# Designing a minibinder against a DUF1844 domain-containing protein

The chemical problem at this site is that oily and polar groups sit side by side. The target, a DUF1844 domain-containing protein from Actinomycetota, presents a mostly helical surface, and a binder has to cover its hydrocarbon without stranding the neighboring charges and hydroxyls away from water. Everything said here about structures and binding comes from computed predictions, not measurements.

Target sequence: MAEGAVPTEQELLESLDRIGVADVLVQALATTASIGFRRVSADTRDLPQVRLAIEALRALEPVLRESGADEAVVRDLEQARMNLQLAYAKAVTEHEQQPSDDGV

Starting binder, 63 residues with two helices: SSENLSPEELREFIKRFFEGQREIGEAILKDQESSDESNEPAIEFMIKMVKYNERRLEAFLSA

Folding the sequences together gives this model.
């Protein structure tokens, strides 16, 4: 665009208005869910982190829905939470079934 | 500096925020894809979120 023209503070702030609170929350929740999926996996399991991710998604999904965020994105986050909940339940069951000593 | 970001520095900070989130998602996605215990719904979700991230960053930068 205009060479040598540095945006004024006002122009940059108006550009930032194209990024709403919902955009920031979507990014944070997407990362949260992705970390949750990593932490539910057997190799890198950390079930308290999975539960925290589920709780964060559950708490903030209504905020996103009311914010006017893209409905498809909100549904994707909801589905991720539900998949995390299923994987979490399976992981908990696997942990309870692991022998800790001379059991079978 | 962290005390007073110029408009140019603030724009760069926002750009790096989106890039950082995408990089995290891409790293986890790659690890999940190579895992013996692949989770197809998780992989599909992460692909969608990486693409969404790219579209939002592009919208921010192109104005």
């Amino acid at each position: 665009m205009a060479e040598g023209a540095v945006p004024t503070e006002q122009e940059l702030l108006e550009s930032l208005d194209r990024i709403g609170v919902a955009d920031v929350l979507v990014q944070a929740l997407a990362t949260t869910a992705s970390i949750g999926f990593r932490r539910v996996s057997a190799d890198t399991r950390d079930l308290p982190q999975v539960r925290l991710a589920i709780e964060a998604l559950r708490a903030l999904e209504p905020v996103l829905r009311e914010s006017g965020a893209d409905e498809a994105v909100v549904r994707d986050l909801e589905q991720a939470r539900m998949n995390l909940q299923l994987a979490y339940a399976k992981a908990v069951t696997e942990h309870e079934q692991q022998p800790s000593d001379d059991g079978v | 500096s962290s005390e007073n970001l110029s408009p140019e520095e603030l724009r760069e900070f926002i750009k790096r925020f989106f890039e950082g989130q995408r990089e995290i998602g891409e790293a986890i996605l790659k690890d999940q894809e190579s895992s013996d215990e692949s989770n197809e719904p998780a992989i599909e979700f992460m692909i969608k979120m990486v693409k969404y991230n790219e579209r939002r960053l592009e919208a921010f930068l192109s104005a």

Each round modifies the current lead, meaning the best design so far.

## Round 1: R11L, E37W, A42I

Predicted binding is impaired under these changes. In the binder's first helix, L11 gains packing against target S15 and L16, while I42 in the second stays on target F37. Between them, loop residue W37 rests on target S41 but loses glutamate's hydrogen bond to the target A42 backbone, possibly outweighing the gain.

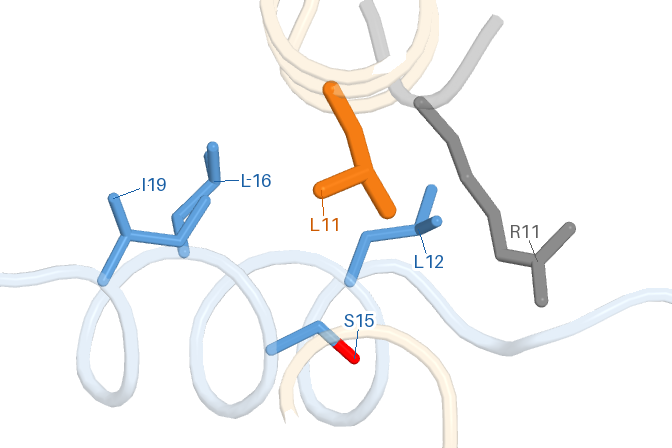
R11L beside target L12, S15, L16 and I19, with the old side chain gray, the new one orange and target residues blue. These views use one predicted model apiece and draw its polar contacts as dashes; the text counts only contacts that most of the models share.

## Round 2: G25V

The G25V variant outperforms the current lead in modelled binding and replaces it. Glycine makes no consistent contact from this first-helix position, whereas valine meets target T31. It probably fills a small gap, and replacing flexible glycine may also steady the helix.

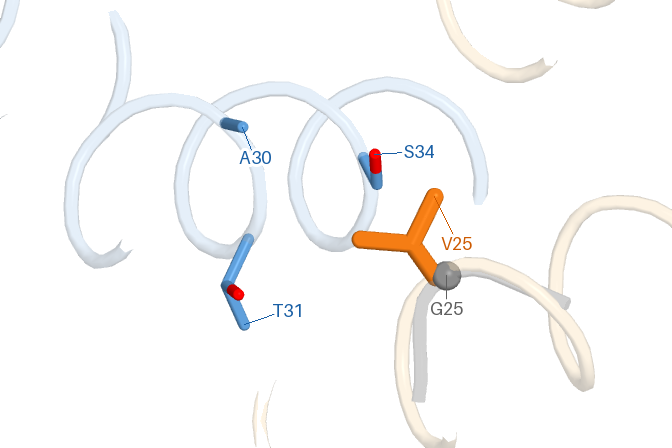
G25V with target A30, T31 and S34.

## Round 3: P7I, V25I, A63L

These changes are neutral for predicted binding and are not kept. Binder I7 adds target E9 and L13 to its L12 contact, and binder I25 spreads from target T31 onto A30 and S34. The binder's terminal residue loosens against target R18. Touching more residues brings no net benefit here.

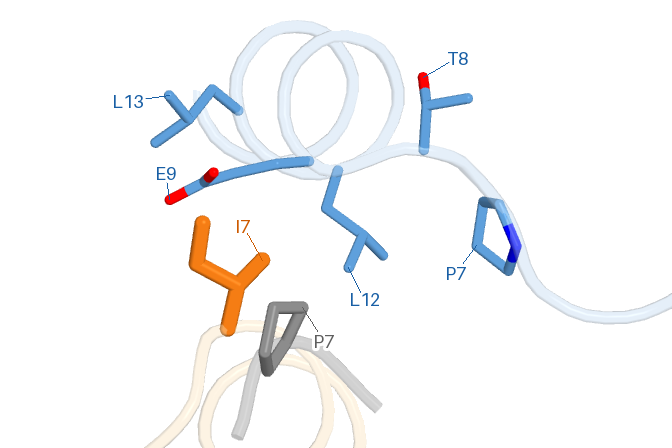
P7I with target P7, T8, E9, L12 and L13.

## Round 4: P7F

Computed binding is severely impaired under P7F. Near the start of the first helix, phenylalanine keeps proline's contact with target L12 and adds E9, while distant binder A63 leaves target R18. The local contacts don't explain the drop, though the bulky ring may shift how the binder sits.

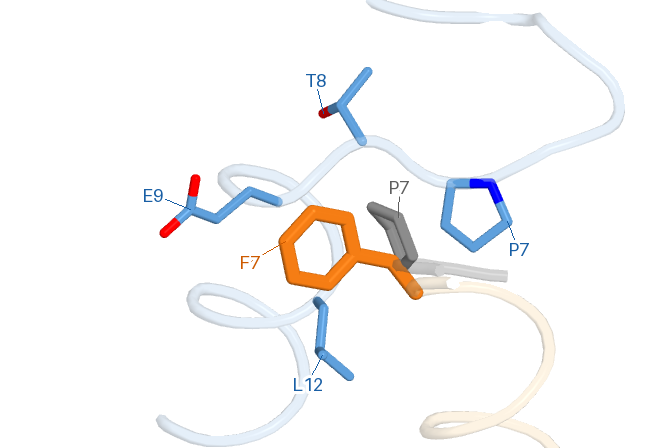
P7F with target P7, T8, E9 and L12.

## Round 5: S34A

The S34A variant parallels the current lead in predicted binding. Neither side chain engages the target consistently from the end of the binder's first helix, so the hydroxyl seems dispensable. The lead keeps serine.

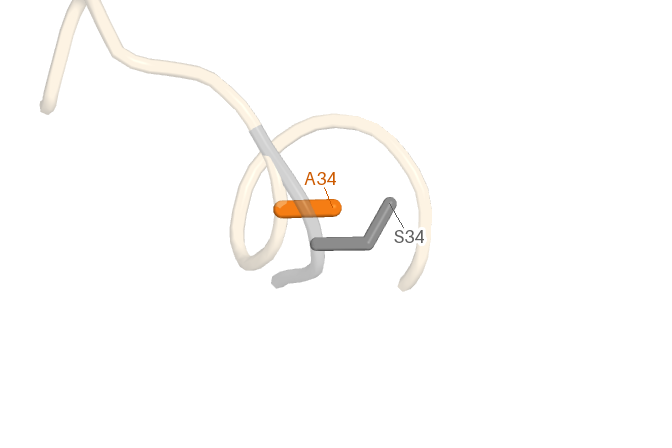
Binder S34A, with no target residue near enough to draw.

## Round 6: A59M

A59M is neutral for modelled binding and is set aside. Like alanine, the longer methionine finds no lasting partner from this second-helix position.

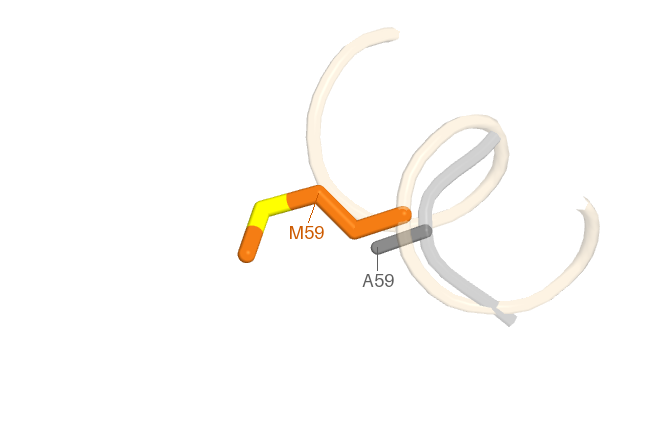
A59M, with no target residue in drawing range.

## Round 7: E8M, Q21H, I28W

Predicted binding is greatly impaired under these first-helix changes. Binder H21 trades glutamine's hydrogen bond to target T31 for one to target S34. Binder W28 retains only R38 of isoleucine's target partners, losing S34 and I35, and binder position 8 moves from target V6 to L12. The two new rings may fit poorly, but no change is isolated.

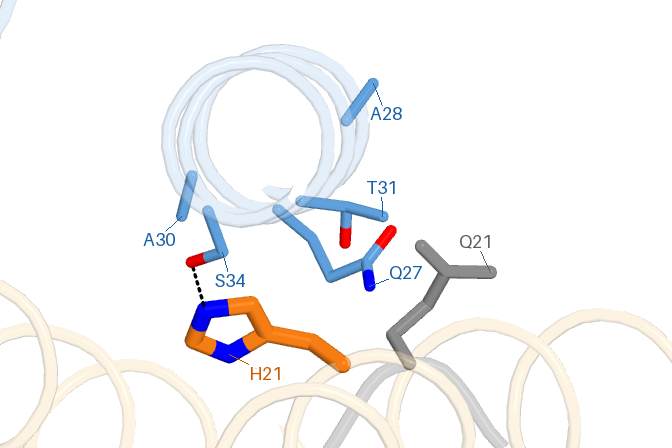
Q21H with target Q27, A28, A30, T31 and S34.

## Round 8: E8I, L10F, F60P

This variant underperforms the current lead in computed binding. Binder I8 only grazes target V6, and binder position 10 switches from target L12 to L16. Binder P60 gains a backbone hydrogen bond to target R18 but gives up phenylalanine's packing on target S15 and I19. Proline's tendency to disrupt helices could also contribute.

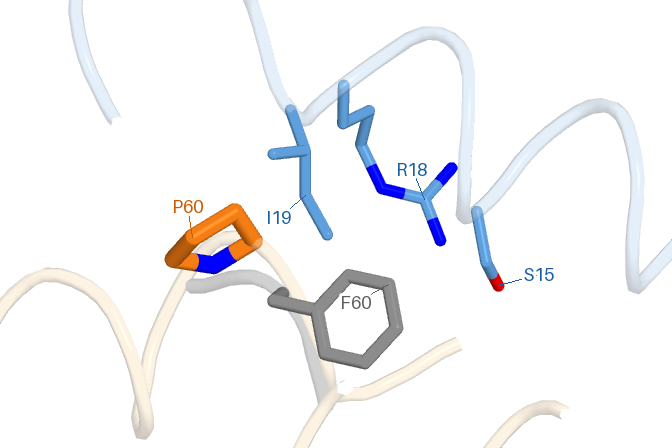
F60P with target S15, R18 and I19.

## Round 9: N53K

N53K badly hurts predicted binding. On the second helix, asparagine both packs against and hydrogen-bonds to target Q27. Lysine instead bonds to that residue's backbone and to target T31. Those bonds probably cannot repay the cost of bringing a charge into the interface without an acidic partner.

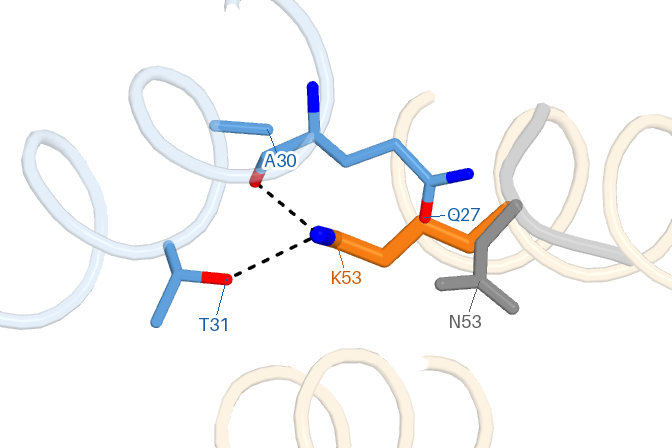
N53K with target Q27, A30 and T31.

## Round 10: E8R, R11F, F17W

Modelled binding is improved under these first-helix changes, and all three join G25V in the current lead. Binder R8 exchanges glutamate's contact with target V6 for packing on target L12 and a hydrogen bond to the target P7 backbone. Binder F11 removes a positive charge near target R18 and lies against L12 and S15. Binder W17 covers the same target V24 and Q27 with a larger ring. Reduced repulsion and better hydrophobic coverage are plausible reasons, but the credit belongs to the set.

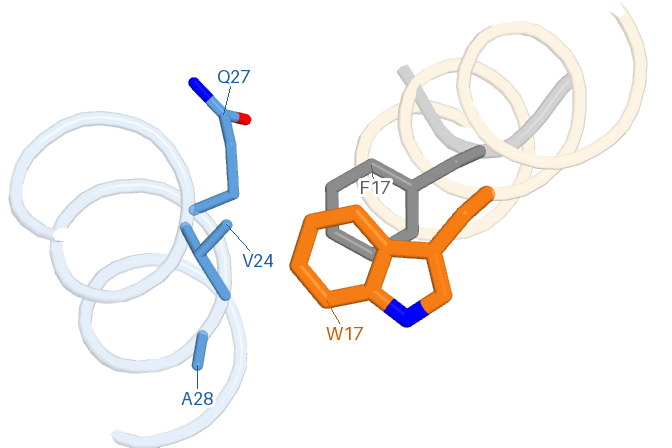
F17W with target V24, Q27 and A28.

## Round 11: A63V

The A63V variant matches the current lead in predicted binding and is not adopted. The binder's terminal alanine skims target E11, S15 and R18, and valine brushes only R18, suggesting a peripheral position.

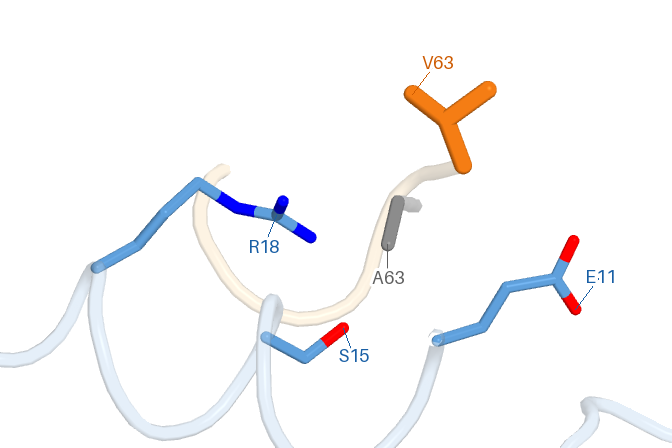
A63V with target E11, S15 and R18.

## Round 12: W17I, V25L, K48N

These changes hurt computed binding severely. Binder I17 loses target V24 and hardly reaches Q27, while neutral binder N48 cannot keep the salt bridge to target D76. Binder L25 settles on target A30, but its neighbors I24 and I28 lose target T31 and R38, respectively. Any of these losses could contribute.

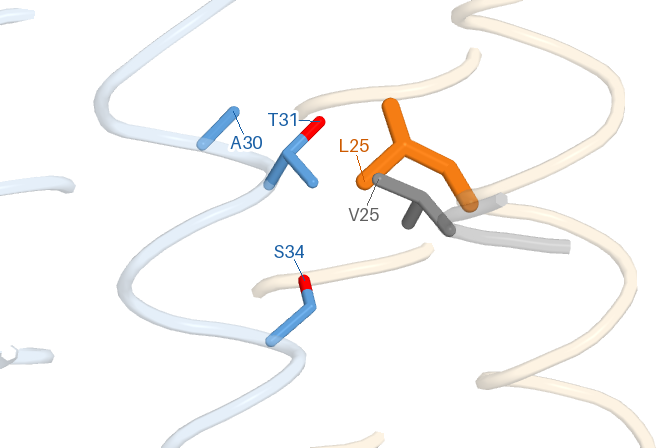
V25L with target A30, T31 and S34.

## Round 13: E37N, F45M, R56H

Predicted binding is heavily impaired under this combination. Binder N37 lets go of target S41 and A42. Binder M45 keeps target F37 and A80 but misses A33, D76 and L77, which the broad phenyl ring reaches. Binder H56 touches target D23 without arginine's salt bridge. With several anchors weakened together, their separate costs are unknown.

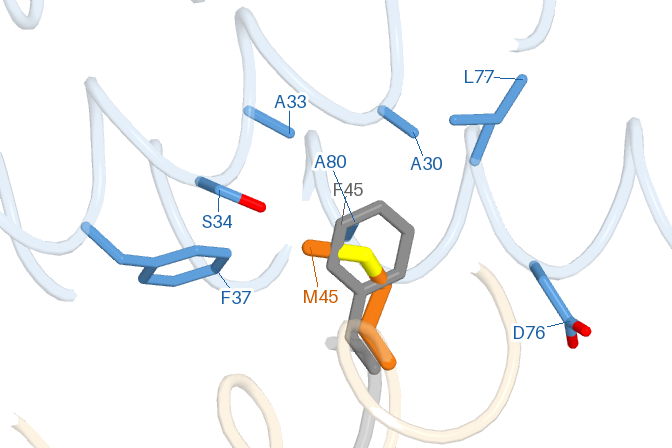
F45M with target A30, A33, S34, F37, D76, L77 and A80.

## Round 14: I14E, Q21Y, K48H

This variant falls short of the current lead in modelled binding. Binder E14 keeps isoleucine's partners, target L16 and I19, but presses a charge against their hydrocarbon. Binder Y21 moves the hydrogen bond from target T31 to S34, and binder H48 reduces the target D76 salt bridge to a hydrogen bond. As in round 7, binder I24 and Q32 lose contacts, hinting that a ring at position 21 displaces the helix.

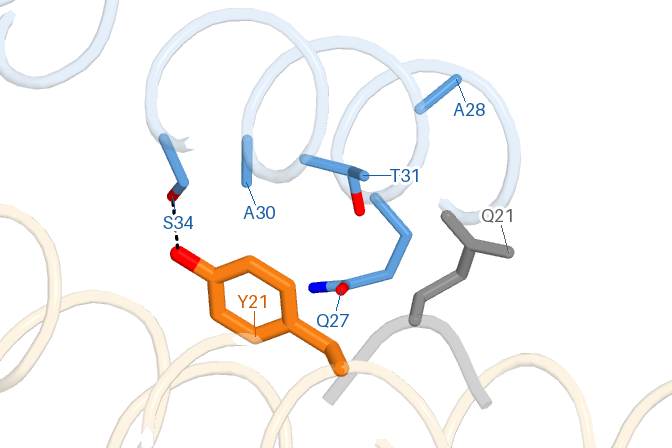
Q21Y with target Q27, A28, A30, T31 and S34.

## Round 15: E37P

E37P sharply hurts predicted binding. The binder loop loses its packing on target S41 and its hydrogen bond to the target A42 backbone. Binder Q32 also loses its bond to target S41, and binder N53 releases target Q27, so proline's rigidity may disturb the fit well beyond the loop.

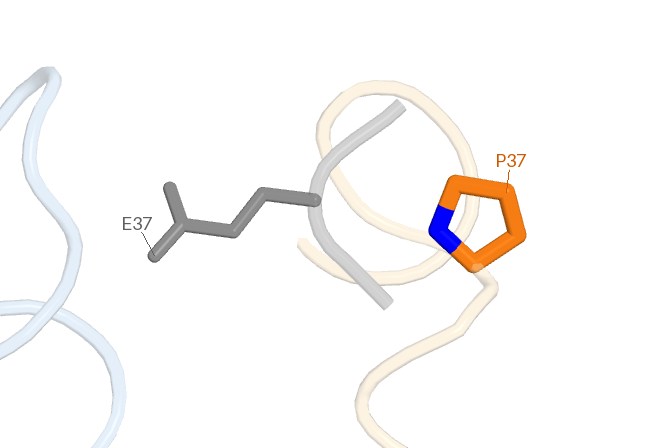
E37P, with the old binder overlaid on the new pose and no target residue near enough to draw.

## Round 16: N53M

Computed binding is preserved under N53M, and the lead keeps asparagine. Methionine lies against target Q27 without the hydrogen bond, while binder Y52 gains one to target D23. Alongside round 9, this suggests that the position tolerates a longer side chain more readily than a positive charge.

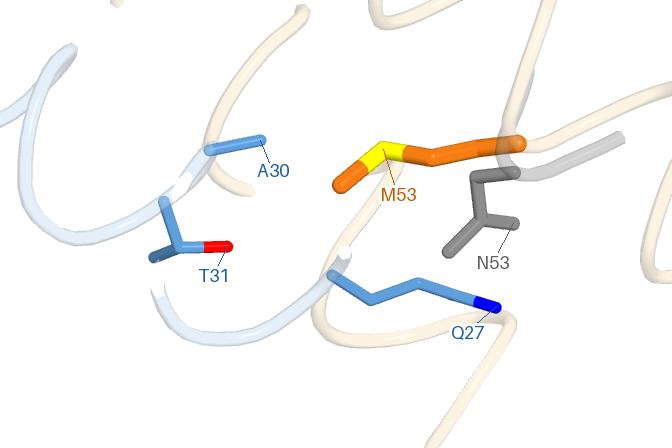
N53M with target Q27, A30 and T31.

## Round 17: R56K

The R56K variant parallels the current lead in predicted binding, so arginine stays. Both residues form a salt bridge from the second helix to target D23, suggesting that charge matters more here than exact shape.

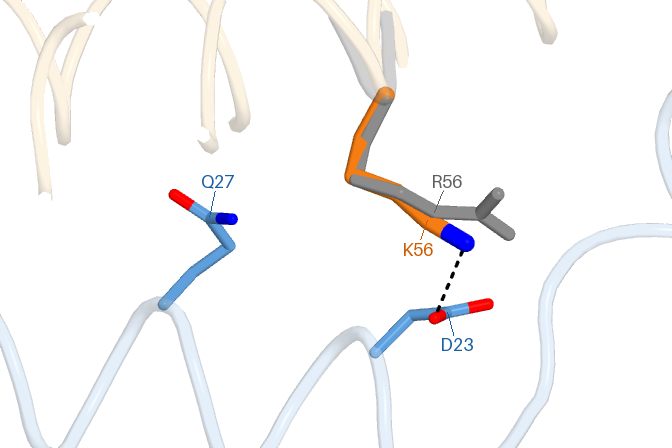
R56K with target D23 and Q27.

## The resulting design

The best design comes from round 10 and carries E8R, R11F, F17W and G25V. Its predicted binding is far better than the starting binder's, and its interface is modelled with confidence.

Final sequence: SSENLSPRELFEFIKRWFEGQREIVEAILKDQESSDESNEPAIEFMIKMVKYNERRLEAFLSA

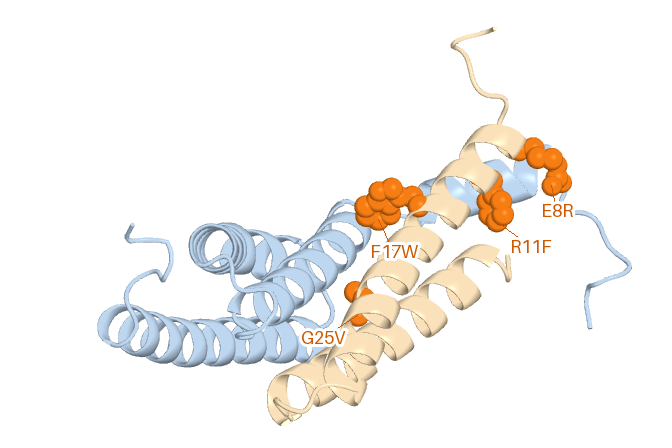
The final complex, with the target pale blue, the binder pale orange and side chains that differ from the start as orange spheres.

## What this target wants from a binder

Along the binder's first helix, the predictions favor hydrophobic coverage of target L12, L16, I19 and V24. Binder L10 and I14 supply it together with R8, F11 and W17, a trio supported only as a set. Near target T31, they favor binder Q21 as a hydrogen-bond partner and valine over glycine at binder position 25, although that valine's contact is faint in the final design.

In the loop and second helix, the favored designs keep binder E37 against target S41 and A42, and aromatic binder F45 among target A33, F37, L77 and A80. They also pair positive binder residues 48 and 56 with target D76 and D23, with either arginine or lysine serving at 56. Binder position 53 accepts uncharged asparagine or methionine.

The clearest predicted liabilities are P7F, E37P and N53K, each tested alone. Evidence from combined changes also cautions against rings at binder positions 21 and 28, charge at 14, proline at 60, and giving up the aromatics at 17 and 45 or the salt bridges at 48 and 56.